Mutations in a minibinder against a bacterial DUF2971 domain-containing protein

The binder covered a mostly helical surface of a bacterial DUF2971 domain-containing protein, formed by two helical stretches and nearby loops. All structures and outcomes here were computed by structure prediction, and none was measured in a laboratory.

Target sequence: MDEVYYRRYTELPSLIHMLTYSELTLLDPRSWDDKNDSYFLSKYREKKKLKSVLALCFTQAKETYHHWRVFAPGSAGVCVRFKGSALEPSIRKITGLRFKPVEYLTVAELRKKGITTSKLPFSKRFAFQPENEVRLLWESKTEERTSLSIPISLFAISRITLSPWLHPSLADEVKSLLKSVDGCKKLNIYRSTLISNSEWMKHGAAAT

Starting binder, 72 residues: MSEEEDKGFSAAFYRLLFFIFLFLYEAHREGMPDEDVNEKVETMLRDSGLSPEEVEEIRRRAKRFMRKLKRR

Folding the sequences together gives this model.
Amino acid sequence: MDEVYYRRYTELPSLIHMLTYSELTLLDPRSWDDKNDSYFLSKYREKKKLKSVLALCFTQAKETYHHWRVFAPGSAGVCVRFKGSALEPSIRKITGLRFKPVEYLTVAELRKKGITTSKLPFSKRFAFQPENEVRLLWESKTEERTSLSIPISLFAISRITLSPWLHPSLADEVKSLLKSVDGCKKLNIYRSTLISNSEWMKHGAAAT
Amino acid sequence: MSEEEDKGFSAAFYRLLFFIFLFLYEAHREGMPDEDVNEKVETMLRDSGLSPEEVEEIRRRAKRFMRKLKRR
């Protein structure tokens, strides 16, 4: 009845990889731009004496202009919407994976209460709360990896949204390209109307 | 192993096809002559390392998109 959706903002080349191999790929967060976030993950790895900590980020937020601009800013940006009911079983099959919402904390809260090691990989500064992140995390004491691919069913993908800045004629060809990948014929692929929506404009024109 | 399900073309094929579509769109917008467009596409295909079958399929889809762009 109440499906949970997880959205991943990414780019067309990464989406092509995901569709072609039917997999998600966790990467090393030490390459992330947000130094506060990557520092907490590095400290977690250090304190737990882990050989690897890898991550992949999703959001539960519905489409926003801010999410596009921050996470998929170019015309090759995409947003992949996953059905939780189909995605979560694939995650549960793999030892070492955790899939949890990020908790958002202020510096003042940390000053007053501190933070435990177990909370480090799922904590971000409160200013990032609009991200509404859900984090997929893999850790290992024994394996040293820079990436981990996990198999998924393409059935878990309920929608692919192409960037609102992708030109319509190019978007038509990209849609055809993506649907031509083996097993992808029935994918629901749309171009975002976030910045140009005819129904919105129609209501404005009809204002009394 | 993913090769058990190898039906269709490689990920490299689809990535190159996407980049060629992007190039074709931009070249059309700028009014680049067809001769120059074709030369650039052939260079990208020659340098790709893709199989002859993959190269020929990209040519086919690229020509189709070029025709669509002209009909606008």

The binder met this surface with helices 1 and 3. Each design was compared with the parent, the best design up to that point, and mutations were carried forward only where stated.

Design 1. Phe19Asp left predicted affinity essentially unchanged. Binder Phe19, in helix 1, had only grazed target Pro13, and the aspartate made no stable contact, suggesting that this position contributed little.

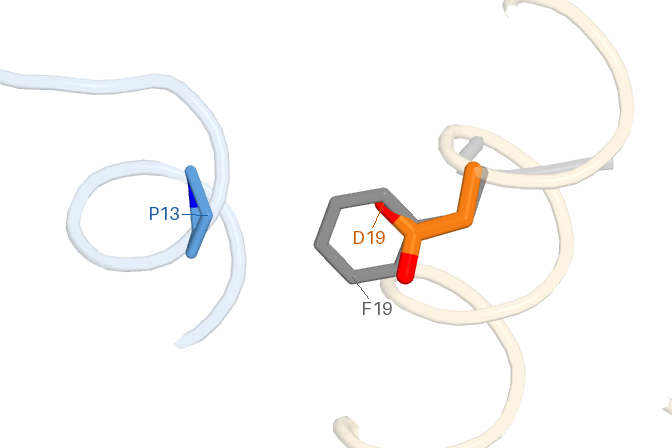
Phe19Asp near target Pro13, with the old side chain in gray, the new one in orange and target residues in blue. In every panel, a dashed line is a polar contact in that particular model; only those that persist from model to model count as bonds in the text.

Design 2. Tyr14His, Phe18Trp, Leu22Lys and Tyr25Gln together scored far below the parent. No reliable binding arrangement emerged. These helix 1 positions had covered much of the target's nonpolar surface: Tyr14 lay against Ile16, Leu177 and Val181, Phe18 against Leu12, Ala76 and Val174, and Tyr25 against His167 and Leu170, which Leu22 also brushed. Added polarity or bulk may have disrupted this packing, but no single mutation could be blamed.

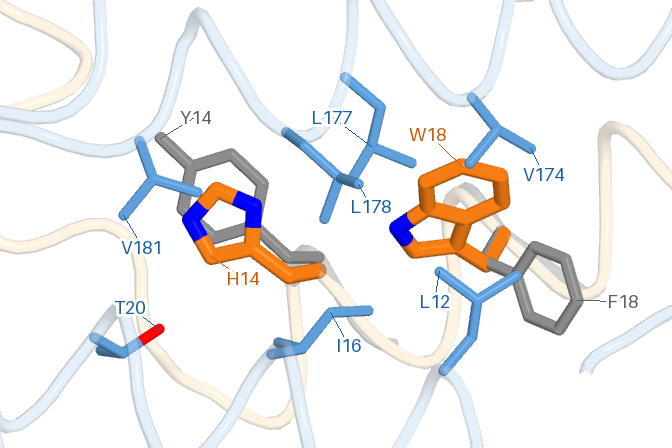
Phe18Trp and Tyr14His overlaid on the parent's pose, near target Leu12, Ile16, Val174, Leu177 and Val181.

Design 3. With Tyr14His and Phe21Leu, predicted affinity was lower. His14 kept the contacts with target Ile16, Leu177 and Val181 but lacked the tyrosine's hydrogen bond to the Ser180 backbone. Leu21, also in helix 1, still touched target Glu173 but no longer reached Leu177. New hydrogen bonds from binder Asp6 to Ser180 apparently did not make up for the two smaller side chains.

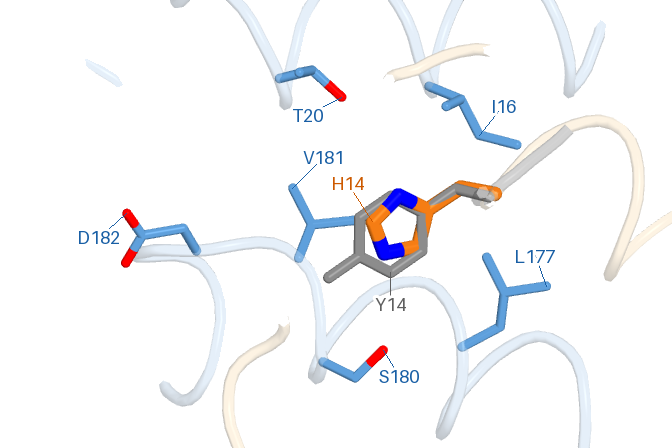
Tyr14His near target Ile16, Leu177, Ser180 and Val181.

Design 4. Phe21Arg was expected to reduce affinity sharply, and the binder could not be placed with confidence. The phenylalanine had rested on target Glu173 and Leu177. Arginine could in principle pair with the glutamate, but its charge probably suited the neighboring leucine poorly.

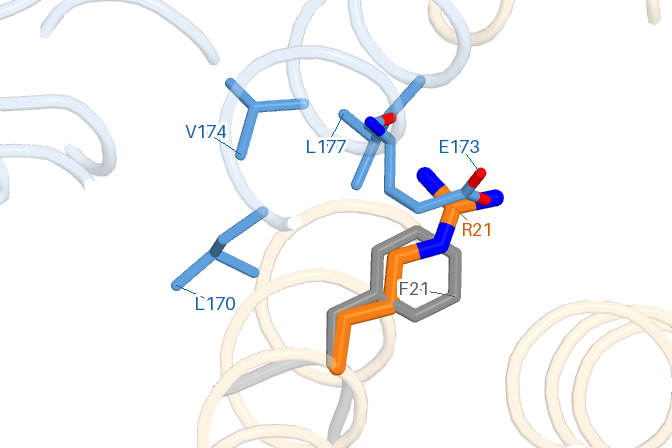
Phe21Arg overlaid on the parent's pose, near target Leu170, Glu173, Val174 and Leu177.

Design 5. The combination of Phe21Trp and Arg61Asn was predicted to bind far more weakly. Its placement was uncertain. Tryptophan may have been too bulky beside target Glu173 and Leu177, while asparagine in helix 3 was perhaps too short to keep the arginine's hydrogen bond to target Ser180. The two effects were not separated.

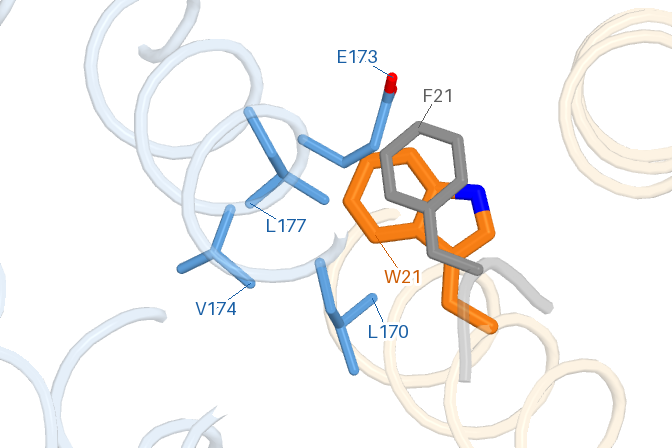
Phe21Trp near target Leu170, Glu173, Val174 and Leu177.

Design 6. Ala11Arg scored below the parent. The helix 1 alanine had touched target Thr20 and Tyr21; arginine kept Tyr21 and hydrogen-bonded to His17, but left Thr20 to binder Tyr14. Binder Arg15 and Phe18 lost contact with target Pro13 and Ala76, respectively, suggesting that the long side chain disturbed the seating of the helix.

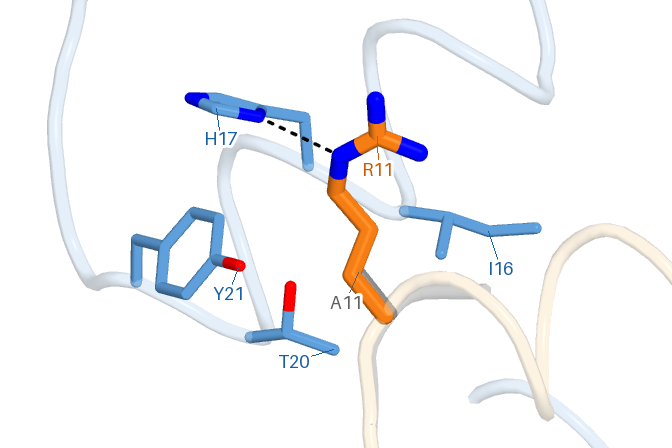
Ala11Arg near target Ile16, His17, Thr20 and Tyr21.

Design 7. Predicted affinity was much lower with Phe65Leu and Lys68Glu, and no dependable complex was modelled. In helix 3, Phe65 had lain against target Leu170 and Glu173, and Lys68 had formed a salt bridge with Glu173. A smaller nonpolar side chain, repulsion between glutamates, or both could explain the result.

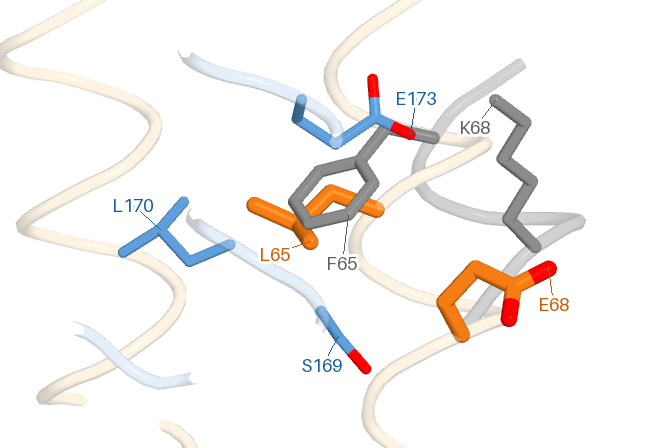
Phe65Leu and Lys68Glu near target Ser169, Leu170 and Glu173.

Design 8. Tyr25Leu with Lys68Leu scored far below the parent, again without a well-defined binding mode. The pair removed the ring that had touched target His167 and Leu170, its hydrogen bond to His167, and the charge that had paired with Glu173. Either position could have been responsible.

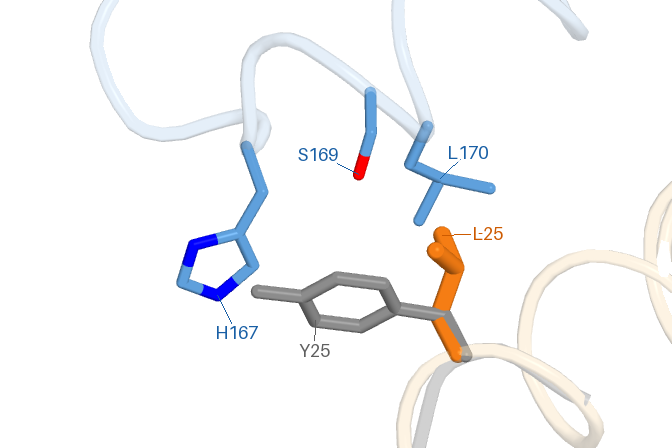
Tyr25Leu overlaid on the parent's pose, near target His167, Ser169 and Leu170.

Design 9. Ala11Glu was expected to enhance affinity, and the design became the parent. Like arginine, glutamate hydrogen-bonded to target His17, and binder Arg15 again lost Pro13. However, glutamate retained both Thr20 and Tyr21, and binder Phe18 stayed on Ala76. The shorter, acidic side chain seemed to add a polar contact with less disturbance.

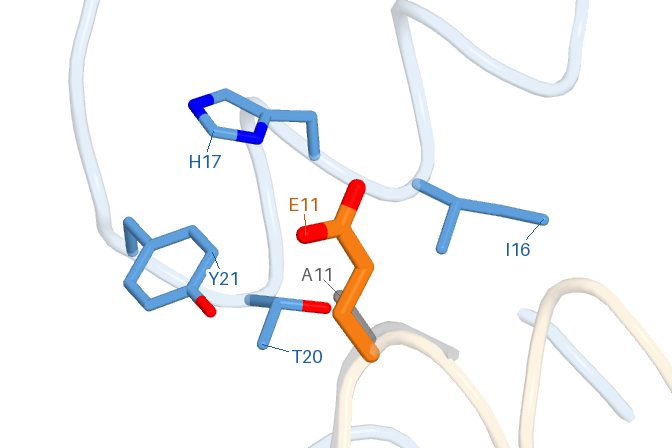
Ala11Glu near target Ile16, His17, Thr20 and Tyr21.

Design 10. Adding Tyr25Phe and Arg72Glu gave higher predicted affinity, and both were carried forward. In this parent, Tyr25 had touched target His167 and Leu170 without a hydrogen bond, and phenylalanine preserved both contacts. At the binder's C-terminus, where arginine had made no lasting contact, Glu72 hydrogen-bonded to target Ser169. Binder Lys68 also gained a salt bridge with Asp172. The hydroxyl appeared dispensable, although neither mutation could be credited alone.

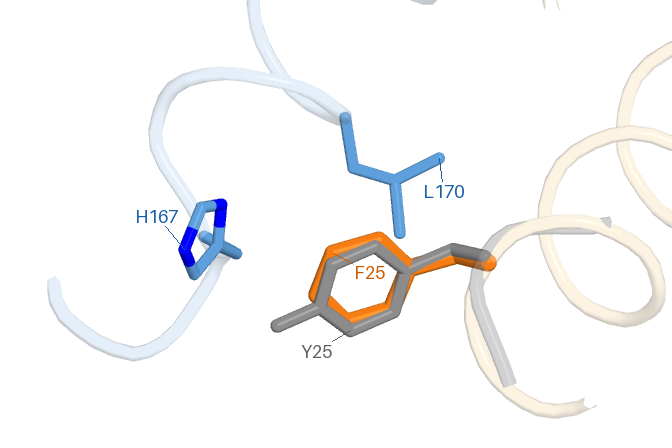
Tyr25Phe near target His167 and Leu170.

Design 11. The Arg61Lys design was predicted to bind more weakly. Arginine had hydrogen-bonded to target Ser180, whereas lysine only skimmed Ser176. Since the charge was conserved, arginine's reach and hydrogen-bonding geometry probably mattered in this parent.

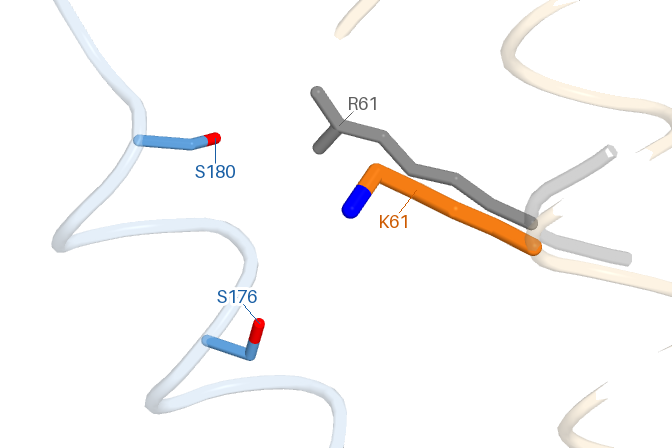
Arg61Lys near target Ser176 and Ser180.

Design 12. Phe25Leu lowered predicted affinity greatly. Leucine still touched target His167 and Leu170, but the surroundings shifted: binder Lys68 lost its salt bridge with Glu173, Arg64 formed one instead, and Phe21 and Phe65 reached Leu170 and Ser169, respectively. These contacts did not explain so large a drop. A flat ring may fit here better, which would also agree with design 8.

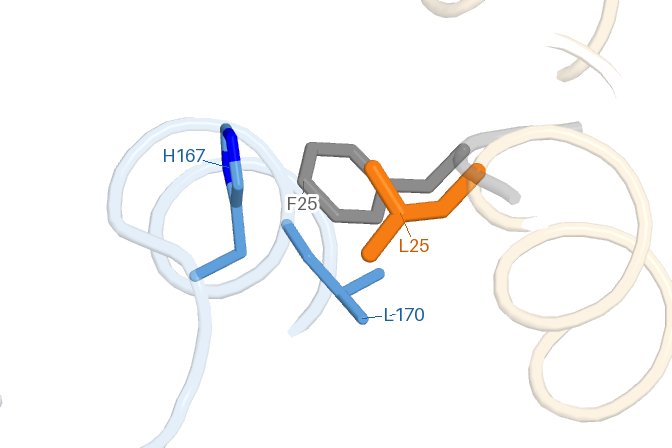
Phe25Leu near target His167 and Leu170.

Design 13. Ser10Ala, Tyr14His, Phe21Leu and Leu22Phe together scored above the parent, and all were retained. Leu22 had touched only target Leu170, but Phe22 extended across Leu12, Ser75, Ala76, Leu166, Leu170 and Val174. His14 kept its nonpolar neighbors and hydrogen-bonded to Ser180, while binder Arg61 lost its bond to that serine. Leu21 again gave up Leu177, and Ala10 lightly touched Thr20, where serine had made no regular contact. Binder Phe18 exchanged Val174 for Pro13, and Lys7 and Glu11 gained a contact and a hydrogen bond, respectively, with target Tyr21. Because Tyr14His and Phe21Leu had scored below the parent in design 3, the broad packing of Phe22 was a plausible source of the gain, but it was not tested alone and the parent had also changed.

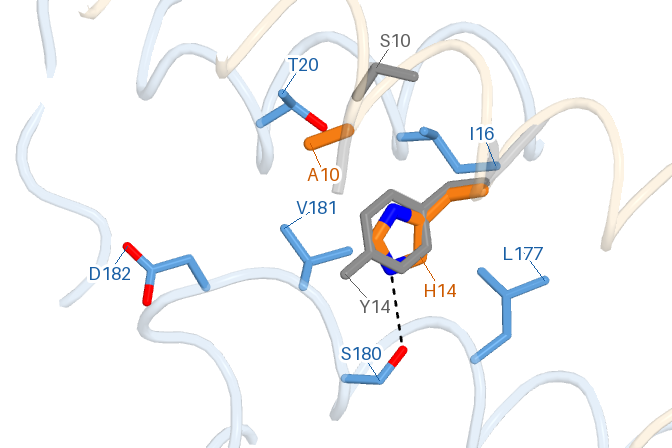
Tyr14His and Ser10Ala near target Ile16, Thr20, Leu177, Ser180 and Val181.

Design 14. Glu5Thr and Glu56Ala made no appreciable difference to predicted affinity. These positions, in helices 1 and 3, had no persistent contact with the target before or after mutation.

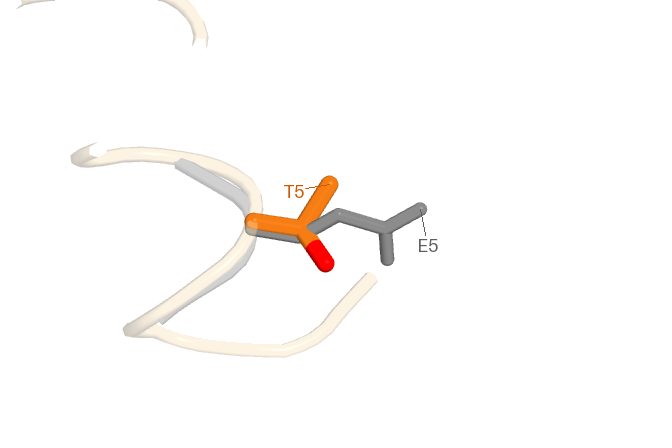
Glu5Thr, with no target residue close enough to be drawn.

Design 15. Phe18Met scored about level with the parent. Methionine kept the contacts with target Leu12 and Pro13 and traded Ala76 for Ile16. A flexible nonpolar side chain could apparently stand in for the ring here.

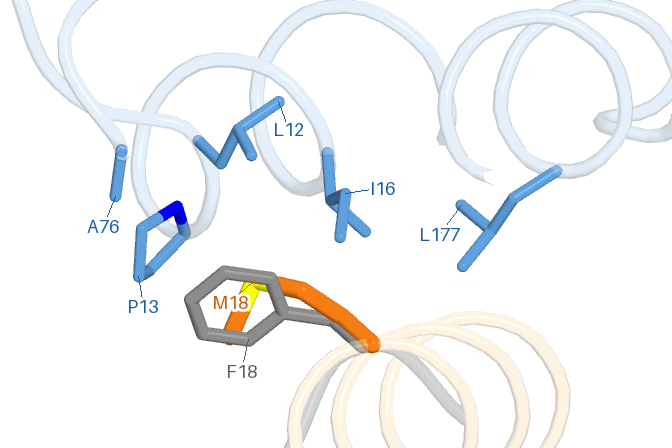
Phe18Met near target Leu12, Pro13, Ile16, Ala76 and Leu177.

Design 13 was the best overall, scoring far above the starting binder with a confidently predicted interface. It carried Ser10Ala, Ala11Glu, Tyr14His, Phe21Leu, Leu22Phe, Tyr25Phe and Arg72Glu.

Final binder: MSEEEDKGFAEAFHRLLFFILFFLFEAHREGMPDEDVNEKVETMLRDSGLSPEEVEEIRRRAKRFMRKLKRE

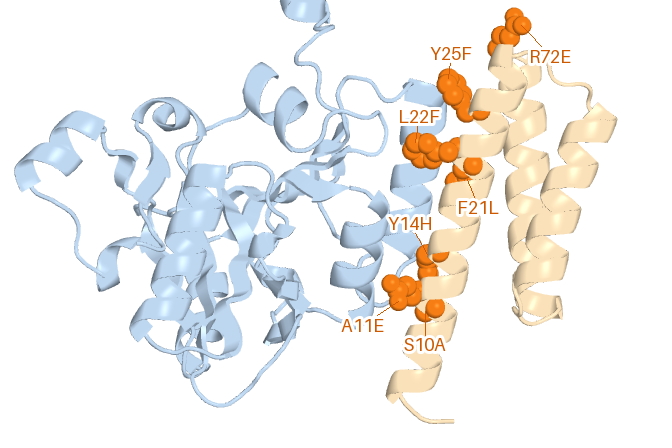
The final complex, with the target in pale blue, the binder in pale orange and side chains that differ from the start as orange spheres.

Overall, the predictions favored a largely nonpolar face on binder helix 1, bordered by polar contacts. At its center, they favored phenylalanine at 22 between target Leu12, Ala76, Leu166 and Val174, an aromatic ring at 25 against His167 and Leu170, and phenylalanine or methionine at 18. Binder Leu17 covered target Leu177, and position 21 accepted phenylalanine or, alongside the other mutations of design 13, leucine. At the edges, the preferred designs had glutamate at 11 facing target His17 and Tyr21, and a ring at 14 over Ile16, Leu177 and Val181, with a hydrogen bond to Ser180. In helix 3, they kept Phe65 against Leu170 and Lys68 near the acidic Asp172 and Glu173, although these two were never mutated singly. The predictions argued against arginine at 11 or 21, leucine at 25, and lysine at 61 while the arginine there bonded to Ser180. The substitutions tried at binder positions 5, 19 and 56 mattered little.